# Substitutions in a helical minibinder against CheD

The site on bacterial CheD, a probable chemoreceptor glutamine deamidase, posed a mixed chemical problem. Nonpolar side chains lay among charged residues and exposed backbone, and a binder covering such a surface must compensate for the water it strips from polar groups.

Target sequence: MTAPQPARREAPVTPAAPDAAPSPEQGRPLLAIRARDLVVGVADVKLASERGQRLITYALGSCLGIVIHDPVAGVAGLLHAMLPDSTIDRAKAAVNPAMFVDTGVPLLFRESYKLGAKKERIVVKVAGGAHAGATEDADQFQIGKRNFLMLRKLLWKNNVLLQAHDVGGCQTSRTMVVDVATGAVIIRSQGAETSL

Starting binder, 90 residues: MKLKKEYDLTLDQIKKLKKIGKKLAKELQNEFKGEFKKDGIDGYIKLNLLKQAYAYLKDNGVTDESEENKKIIKKMKKEMKKSLKKLFKN

Predicted complex (target, then binder):
């Protein structure tokens, strides 16, 4: 695991795909659930290590979808955390650490170690953290911003690289799909799909 | 509810999705009667569960209750029930 770095790094640029709508032959939903998919609900976490599996979570508004991947061990995990700080509701955090970023992220890592992941190989990607209002200033509780700030604090303190993120936006909802074998992440939002 | 703007749906699709969503919410609430709270964090959880149900249906192409779509709705209900149990039943 390396020292904390900027939230996004500039990878080699692939020419942008044409922005055209999918052809009729591509009308099938790319994110349609498959038999081997593992659905991660709100305030939940799952890990997987079998090739051919995907982890998928729906409707990331203010919540964060936090992905870890160890490419050597072939382990991926996906956390759908709702709130930044467990002190907001300690009783709920005691019963369900995955609900909060500050307790859910350590849980995500510890569970990955049981499957053979190692902290120094883990890469992190994140999406979500949208603002609830039409503008950032109209967002009374700023849950999305606070979620992302807590994640960055945790990763920085633990020398974990945040490899990519797709965070923010106003009234934006994201679906996140993780390929367990490759760690590839696809985000669907507002009718478009992007790789993270 | 801002389903039309957020998800680019026709009025008919909005009506059908709302009906499915209300039916699901009633079934889940009946299963956990007395455990729902309508304020604070419980309200936030409920809102997010409903948003997940909508997104699940939309991202799987579900706009009616055809036989093919009924299987998808059934799987979505199963996932929502798991989430509800984890979040509200201790």
């Amino acid at each position: 695991m390396t020292a904390p770095q900027p939230a996004r790094r500039e990878a080699p640029v692939t020419p942008a795909a044409p922005d055209a709508a999918p052809s009729p032959e591509q009308g099938r939903p790319l994110l349609a659930i498959r038999a081997r998919d593992l659905v991660v609900g709100v305030a939940d976490v799952k890990l997987a290590s079998e090739r051919g599996q995907r982890l998928i979570t729906y409707a990331l508004g203010s919540c964060l979808g936090i992905v870890i991947h160890d490419p050597v061990a072939g382990v991926a995990g996906l956390l759908h955390a709702m709130l930044p700080d467990s002190t907001i509701d300690r009783a709920k955090a005691a019963v369900n650490p995955a609900m909060f970023v500050d307790t859910g992220v350590p849980l995500l890592f510890r569970e990955s170690y049981k499957l053979g992941a190692k902290k120094e190989r883990i890469v992190v990607k994140v999406a979500g953290g949208a603002h609830a209002g039409a503008t950032e200033d109209a967002d009374q509780f700023q849950i999305g911003k606070r979620n992302f700030l807590m994640l960055r604090k945790l990763l920085w303190k633990n020398n974990v690289l945040l490899q990519a993120h797709d965070v923010g936006g106003c009234q934006t909802s994201r679906t996140m799909v993780v390929d367990v074998a490759t760690g590839a992440v696809i985000i669907r939002s507002q009718g478009a799909e992007t790789s993270l | 509810m801002k389903l039309k703007k957020e998800y680019d749906l026709t009025l008919d699709q909005i009506k059908k999705l709302k009906k499915i969503g209300k039916k699901l919410a009633k079934e889940l609430q009946n299963e956990f009667k007395g455990e729902f709270k309508k304020d604070g964090i419980d309200g936030y959880i409920k809102l997010n569960l409903l948003k997940q149900a909508y997104a699940y249906l939309k991202d799987n192409g579900v706009t009616d209750e055809s036989e093919e779509n009924k299987k998808i709705i059934k799987k979505m209900k199963k996932e929502m029930k798991k989430s509800l149990k984890k979040l509200f039943k201790n």

All structures and binding changes described here were predicted computationally rather than observed. Each candidate was made from, and compared with, the best design so far, called the reference.

## N60I

The binder with N60I was predicted to bind less avidly than the reference. In helix 3, N60 had rested against target I33 and hydrogen-bonded to its backbone. An isoleucine side chain cannot make that bond, a plausible cause of the loss, although the candidate could not be placed reliably.

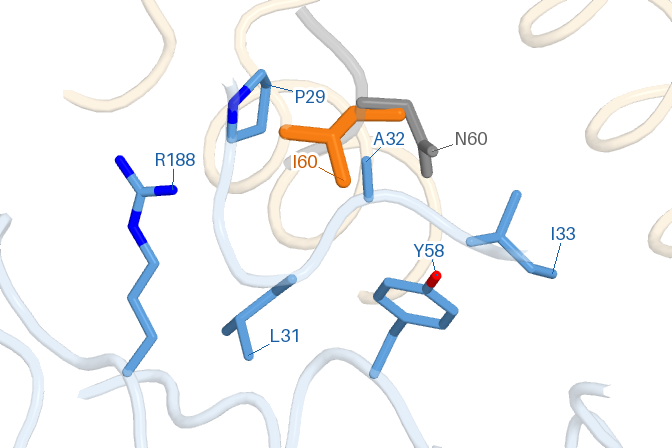
N60I laid onto the earlier pose, with the old side chain gray, the new one orange, and target residues including I33 and Y58 blue. Dashes in these pictures mark polar contacts in a single prediction; the text follows the consensus of the predictions, so the two can differ.

## K86M

For K86M, predicted binding was steady, and the reference stood. Methionine in helix 4 preserved the lysine's packing against target D44 but gave up the salt bridge, while binder I41 gained contact with target I88. That charge pair therefore seemed dispensable.

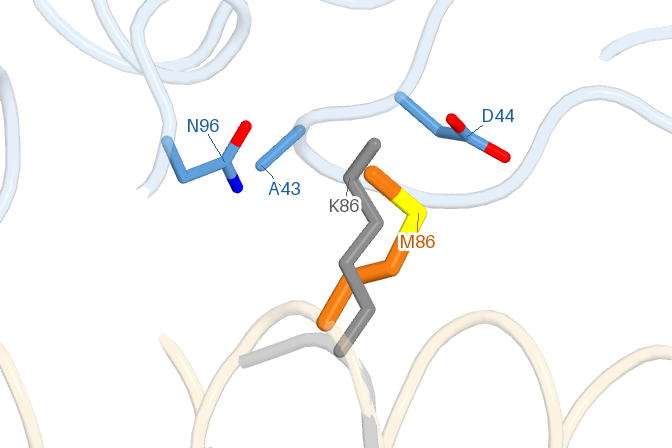
K86M beside target A43, D44 and N96.

## Q52V+K58D+N60L

Computed against the reference, Q52V+K58D+N60L was negative for binding. Q52 had hydrogen-bonded to the target backbone at V42 and Y58, and N60 at I33, bonds that aliphatic side chains cannot supply. Their loss may have outweighed any relief of repulsion between binder K58 and target R188, but the pose was uncertain and the effects inseparable.

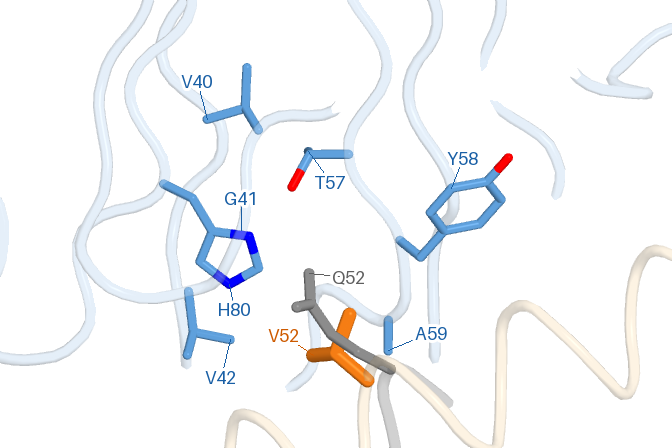
Q52V laid onto the earlier pose, among target G41, V42, Y58 and A59.

## I41E+Y56F+D59L

The binder with I41E+Y56F+D59L was expected to bind far less avidly than the reference. No dependable pose emerged. Within helix 3, D59L removed a salt bridge to target R188 and a hydrogen bond to T175, I41E introduced an acid where isoleucine had met target D89, and Y56F removed a hydroxyl near target Y58. The loss could not be assigned to one substitution.

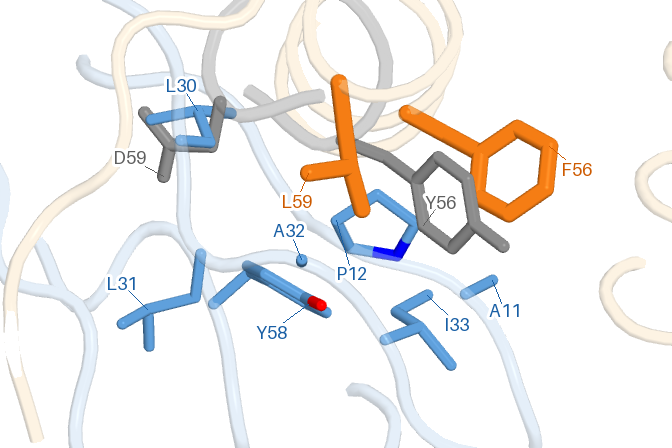
D59L and Y56F, with target residues including L31, I33 and Y58.

## I45T+S83H+L87Y

For I45T+S83H+L87Y, modelled binding was much lower. I45 had lain against target M82, while S83 and L87 in helix 4 had only grazed the target around G41 and V42. Added polarity at 45 or bulk in helix 4 could have been responsible, but the geometry remained unresolved.

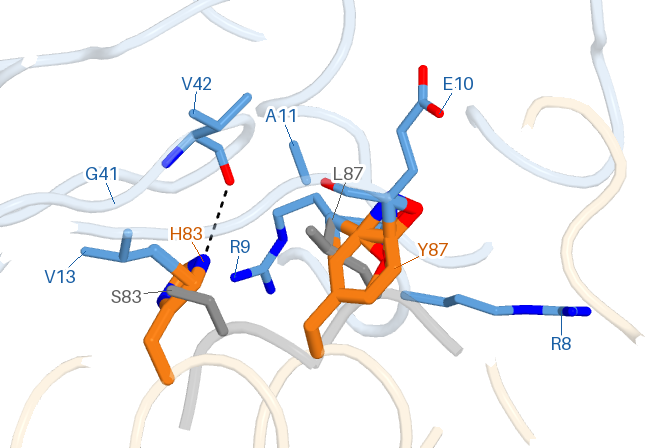
L87Y and S83H, with target residues including R9, G41 and V42.

## I45V

The computed outcome of I45V was flat, and it was not retained. Valine, one carbon smaller but still nonpolar, maintained the contact with target M82, although binder Q52 lost its packing against target V42.

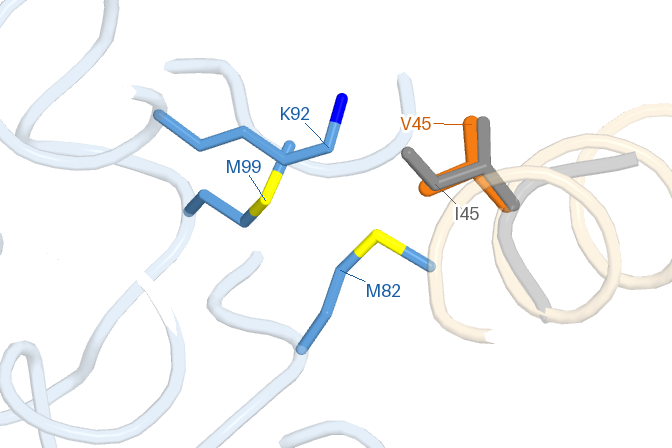
I45V beside target M82, K92 and M99.

## I41Q

With I41Q, the binder was predicted to bind less avidly than the reference. Isoleucine had fitted against target L83, D89 and K92, whereas the glutamine variant had no well-defined placement. Despite its charged neighbours, this position appeared to prefer hydrocarbon.

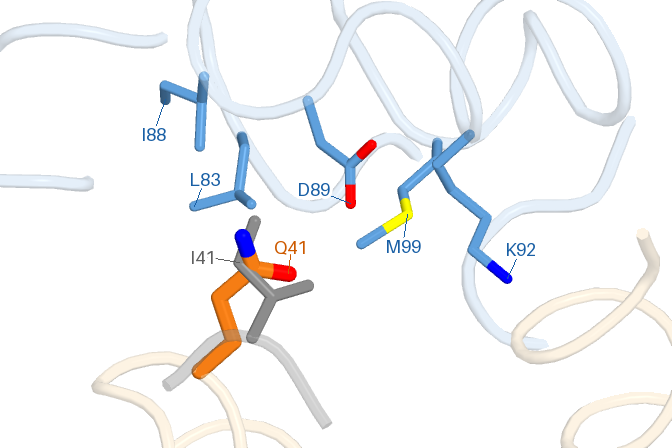
I41Q near target L83, I88, D89 and K92.

## E6Q+Y44W+N60Y

For E6Q+Y44W+N60Y, predicted binding was far lower. E6 had merely brushed target Q171 and S173, but Y44 had nestled among target M82, L83 and I143 and hydrogen-bonded to the M82 backbone. Bulkier residues at 44 and 60 may have disturbed both positions' backbone bonds, though no reliable pose confirmed this.

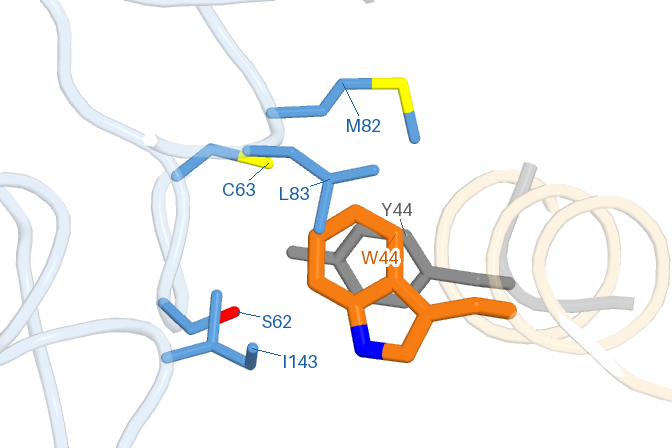
Y44W among target S62, C63, M82, L83 and I143.

## M80Y

Computed against the reference, M80Y was positive for binding, and the candidate became the new reference. Neither residue at this helix 4 position touched the target consistently. However, the pose shifted and binder Q52 gained a hydrogen bond to target T57, suggesting an indirect effect on how the helices were seated.

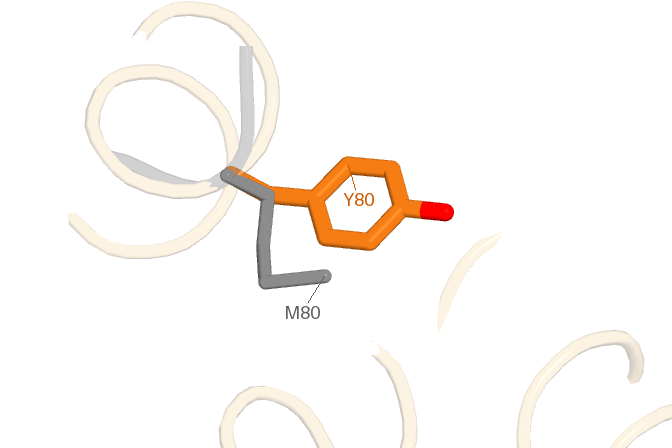
M80Y, with no target residue close enough to be drawn.

## L49V

The binder with L49V was expected to bind less avidly than the reference. Leucine in helix 3 had packed against target V42, which valine scarcely reached, and the pose moved. This hydrophobic contact apparently depended on side-chain length.

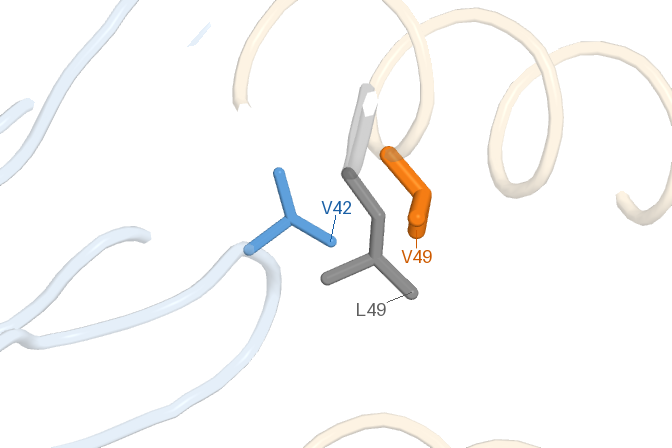
L49V opposite target V42.

## D42Y+K51Y+K86L

For D42Y+K51Y+K86L, modelled binding was much lower. The substitutions removed the salt bridges from binder D42 and K86 to target K92 and D44, respectively, and put a ring where K51 had skimmed target A59. The earlier tolerance of K86M cast suspicion on the other two positions, but leucine is not methionine, and the placement was uncertain.

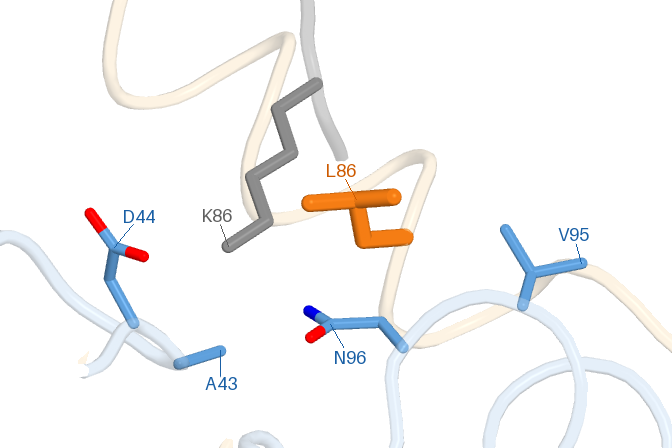
K86L laid onto the earlier pose, near target A43, D44, V95 and N96.

## E65D

The computed outcome of E65D was flat, leaving the reference unchanged. This loop residue kept its charge and had no persistent target contact in either form. A shifted pose and a new contact between binder I41 and target I88 brought no evident benefit.

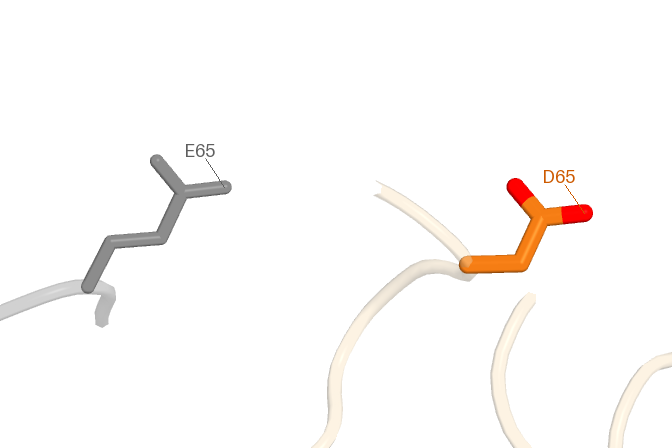
E65D, with the old binder laid onto the new pose and no target residue near enough to show.

## D8E+L9E+E65D

The binder with D8E+L9E+E65D was predicted to bind more avidly than the reference and replaced it. None of these positions engaged the target steadily, and binder N60 lost contact with target A32, so the contacts did not explain the gain. Since E65D alone had been neutral, one or both helix 1 substitutions probably contributed.

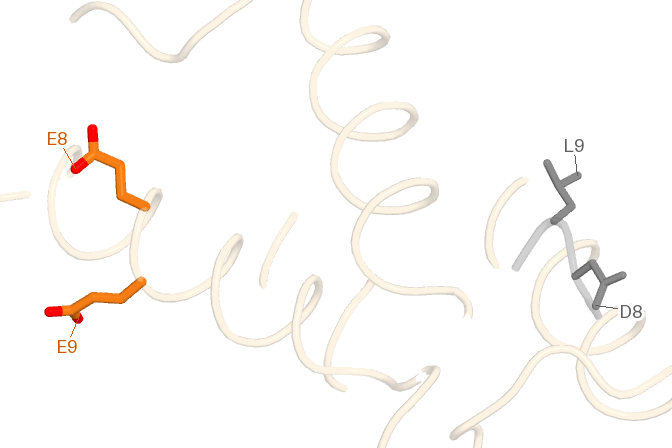
L9E and D8E, with the old binder laid onto the new pose and no target residue in drawing range.

## Q29E

For Q29E, predicted binding was steady, and the substitution was not kept. It added a negative charge to helix 2, where neither amide nor carboxylate made lasting contact with the target.

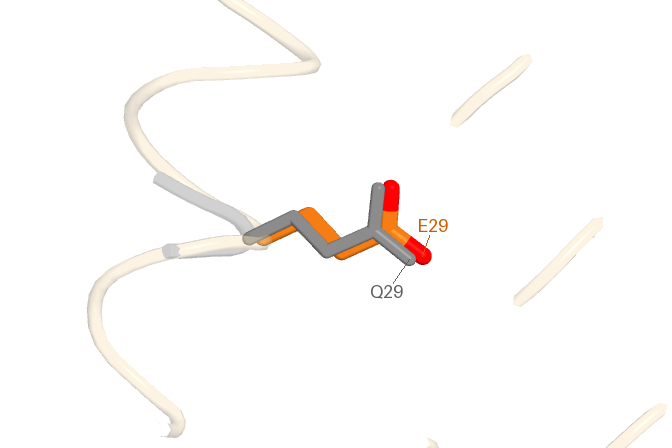
Q29E, with no target residue near enough to show.

## I20G

Computed against the reference, I20G was positive for binding and was carried forward. This loop position had no steady target contact before or after, and binder Q52 lost its hydrogen bond to target T57. The contacts thus offered no explanation, although glycine may have eased the turn between helices.

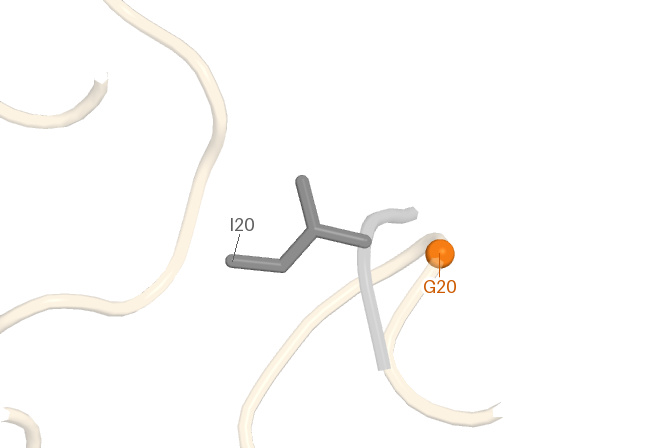
I20G, with no target residue in drawing range.

## Y56F

With Y56F, the binder was expected to bind more avidly, and it became the reference. Tyrosine had packed only against target Y58, whereas phenylalanine also reached I33 and V39, and the bond from binder Q52 to target T57 returned. Removing the hydroxyl probably let the ring settle into this nonpolar patch. The result also pointed to I41E or D59L in the earlier combination, although the background had since changed.

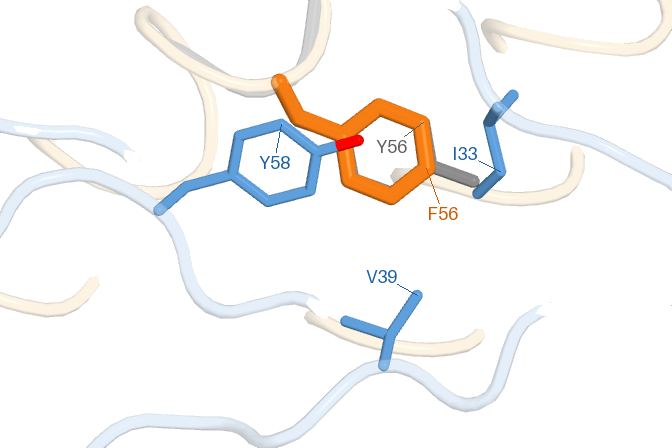
Y56F beside target I33, V39 and Y58.

## F56M

For F56M, modelled binding was steady, and phenylalanine stayed. Methionine retained only the contact with target Y58, while binder Q52 lost its hydrogen bonds to target T57 and Y58 and its packing against A59. The contacts did not explain this tolerance, but nonpolar character may have mattered more than aromaticity.

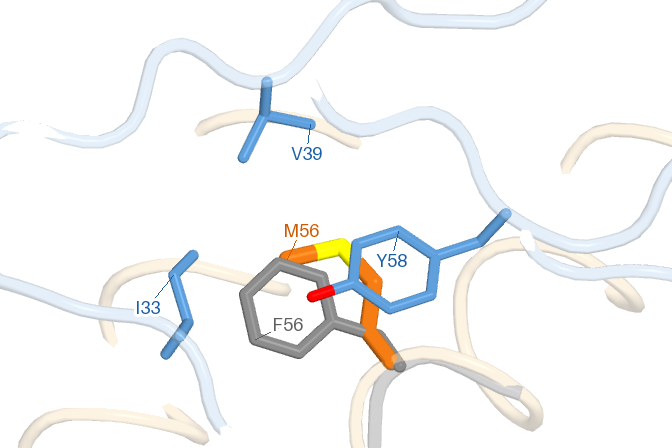
F56M beside target I33, V39 and Y58.

## The resulting design and its interface

The best design carried D8E+L9E+I20G+Y56F+M80Y. It was predicted to bind far better than the starting binder, with a confidently modelled interface.

Final sequence: MKLKKEYEETLDQIKKLKKGGKKLAKELQNEFKGEFKKDGIDGYIKLNLLKQAYAFLKDNGVTDDSEENKKIIKKMKKEYKKSLKKLFKN

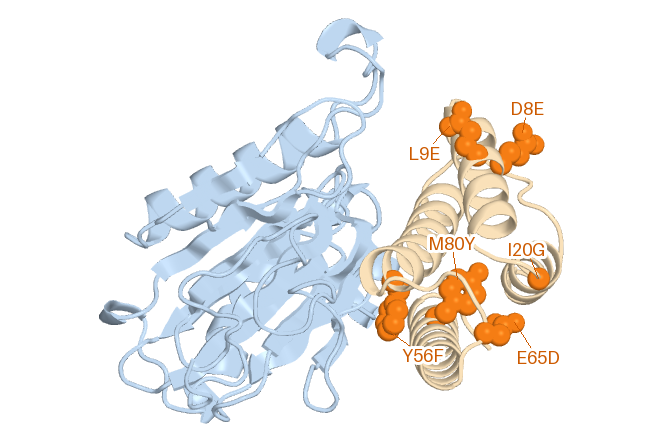
The final complex, with the target pale blue, the binder pale orange, and side chains that differ from the start as orange spheres.

Binder helix 3 carried most of the interface. The predictions favored nonpolar side chains along it: isoleucine at 41 against target L83, isoleucine or valine at 45 against M82, leucine at 49 against V42, and phenylalanine or methionine at 56 beside Y58. Between these, binder Y44, Q52 and N60 supplied hydrogen bonds to the target backbone, while D42 and D59 paired with target K92 and R188. Of these polar positions, only 60 was tested alone. Helix 4 added salt bridges from E68 and K86 to target R28 and D44, the latter apparently optional.

The predictions disfavored a polar residue at 41, a shorter one at 49, isoleucine at 60, and combinations that replaced the polar anchors with aliphatic or bulky aromatic groups. They favored preserving those anchors, presenting a fully nonpolar side chain at 56, and looking for further gains outside the contact surface, where most of the retained substitutions lay.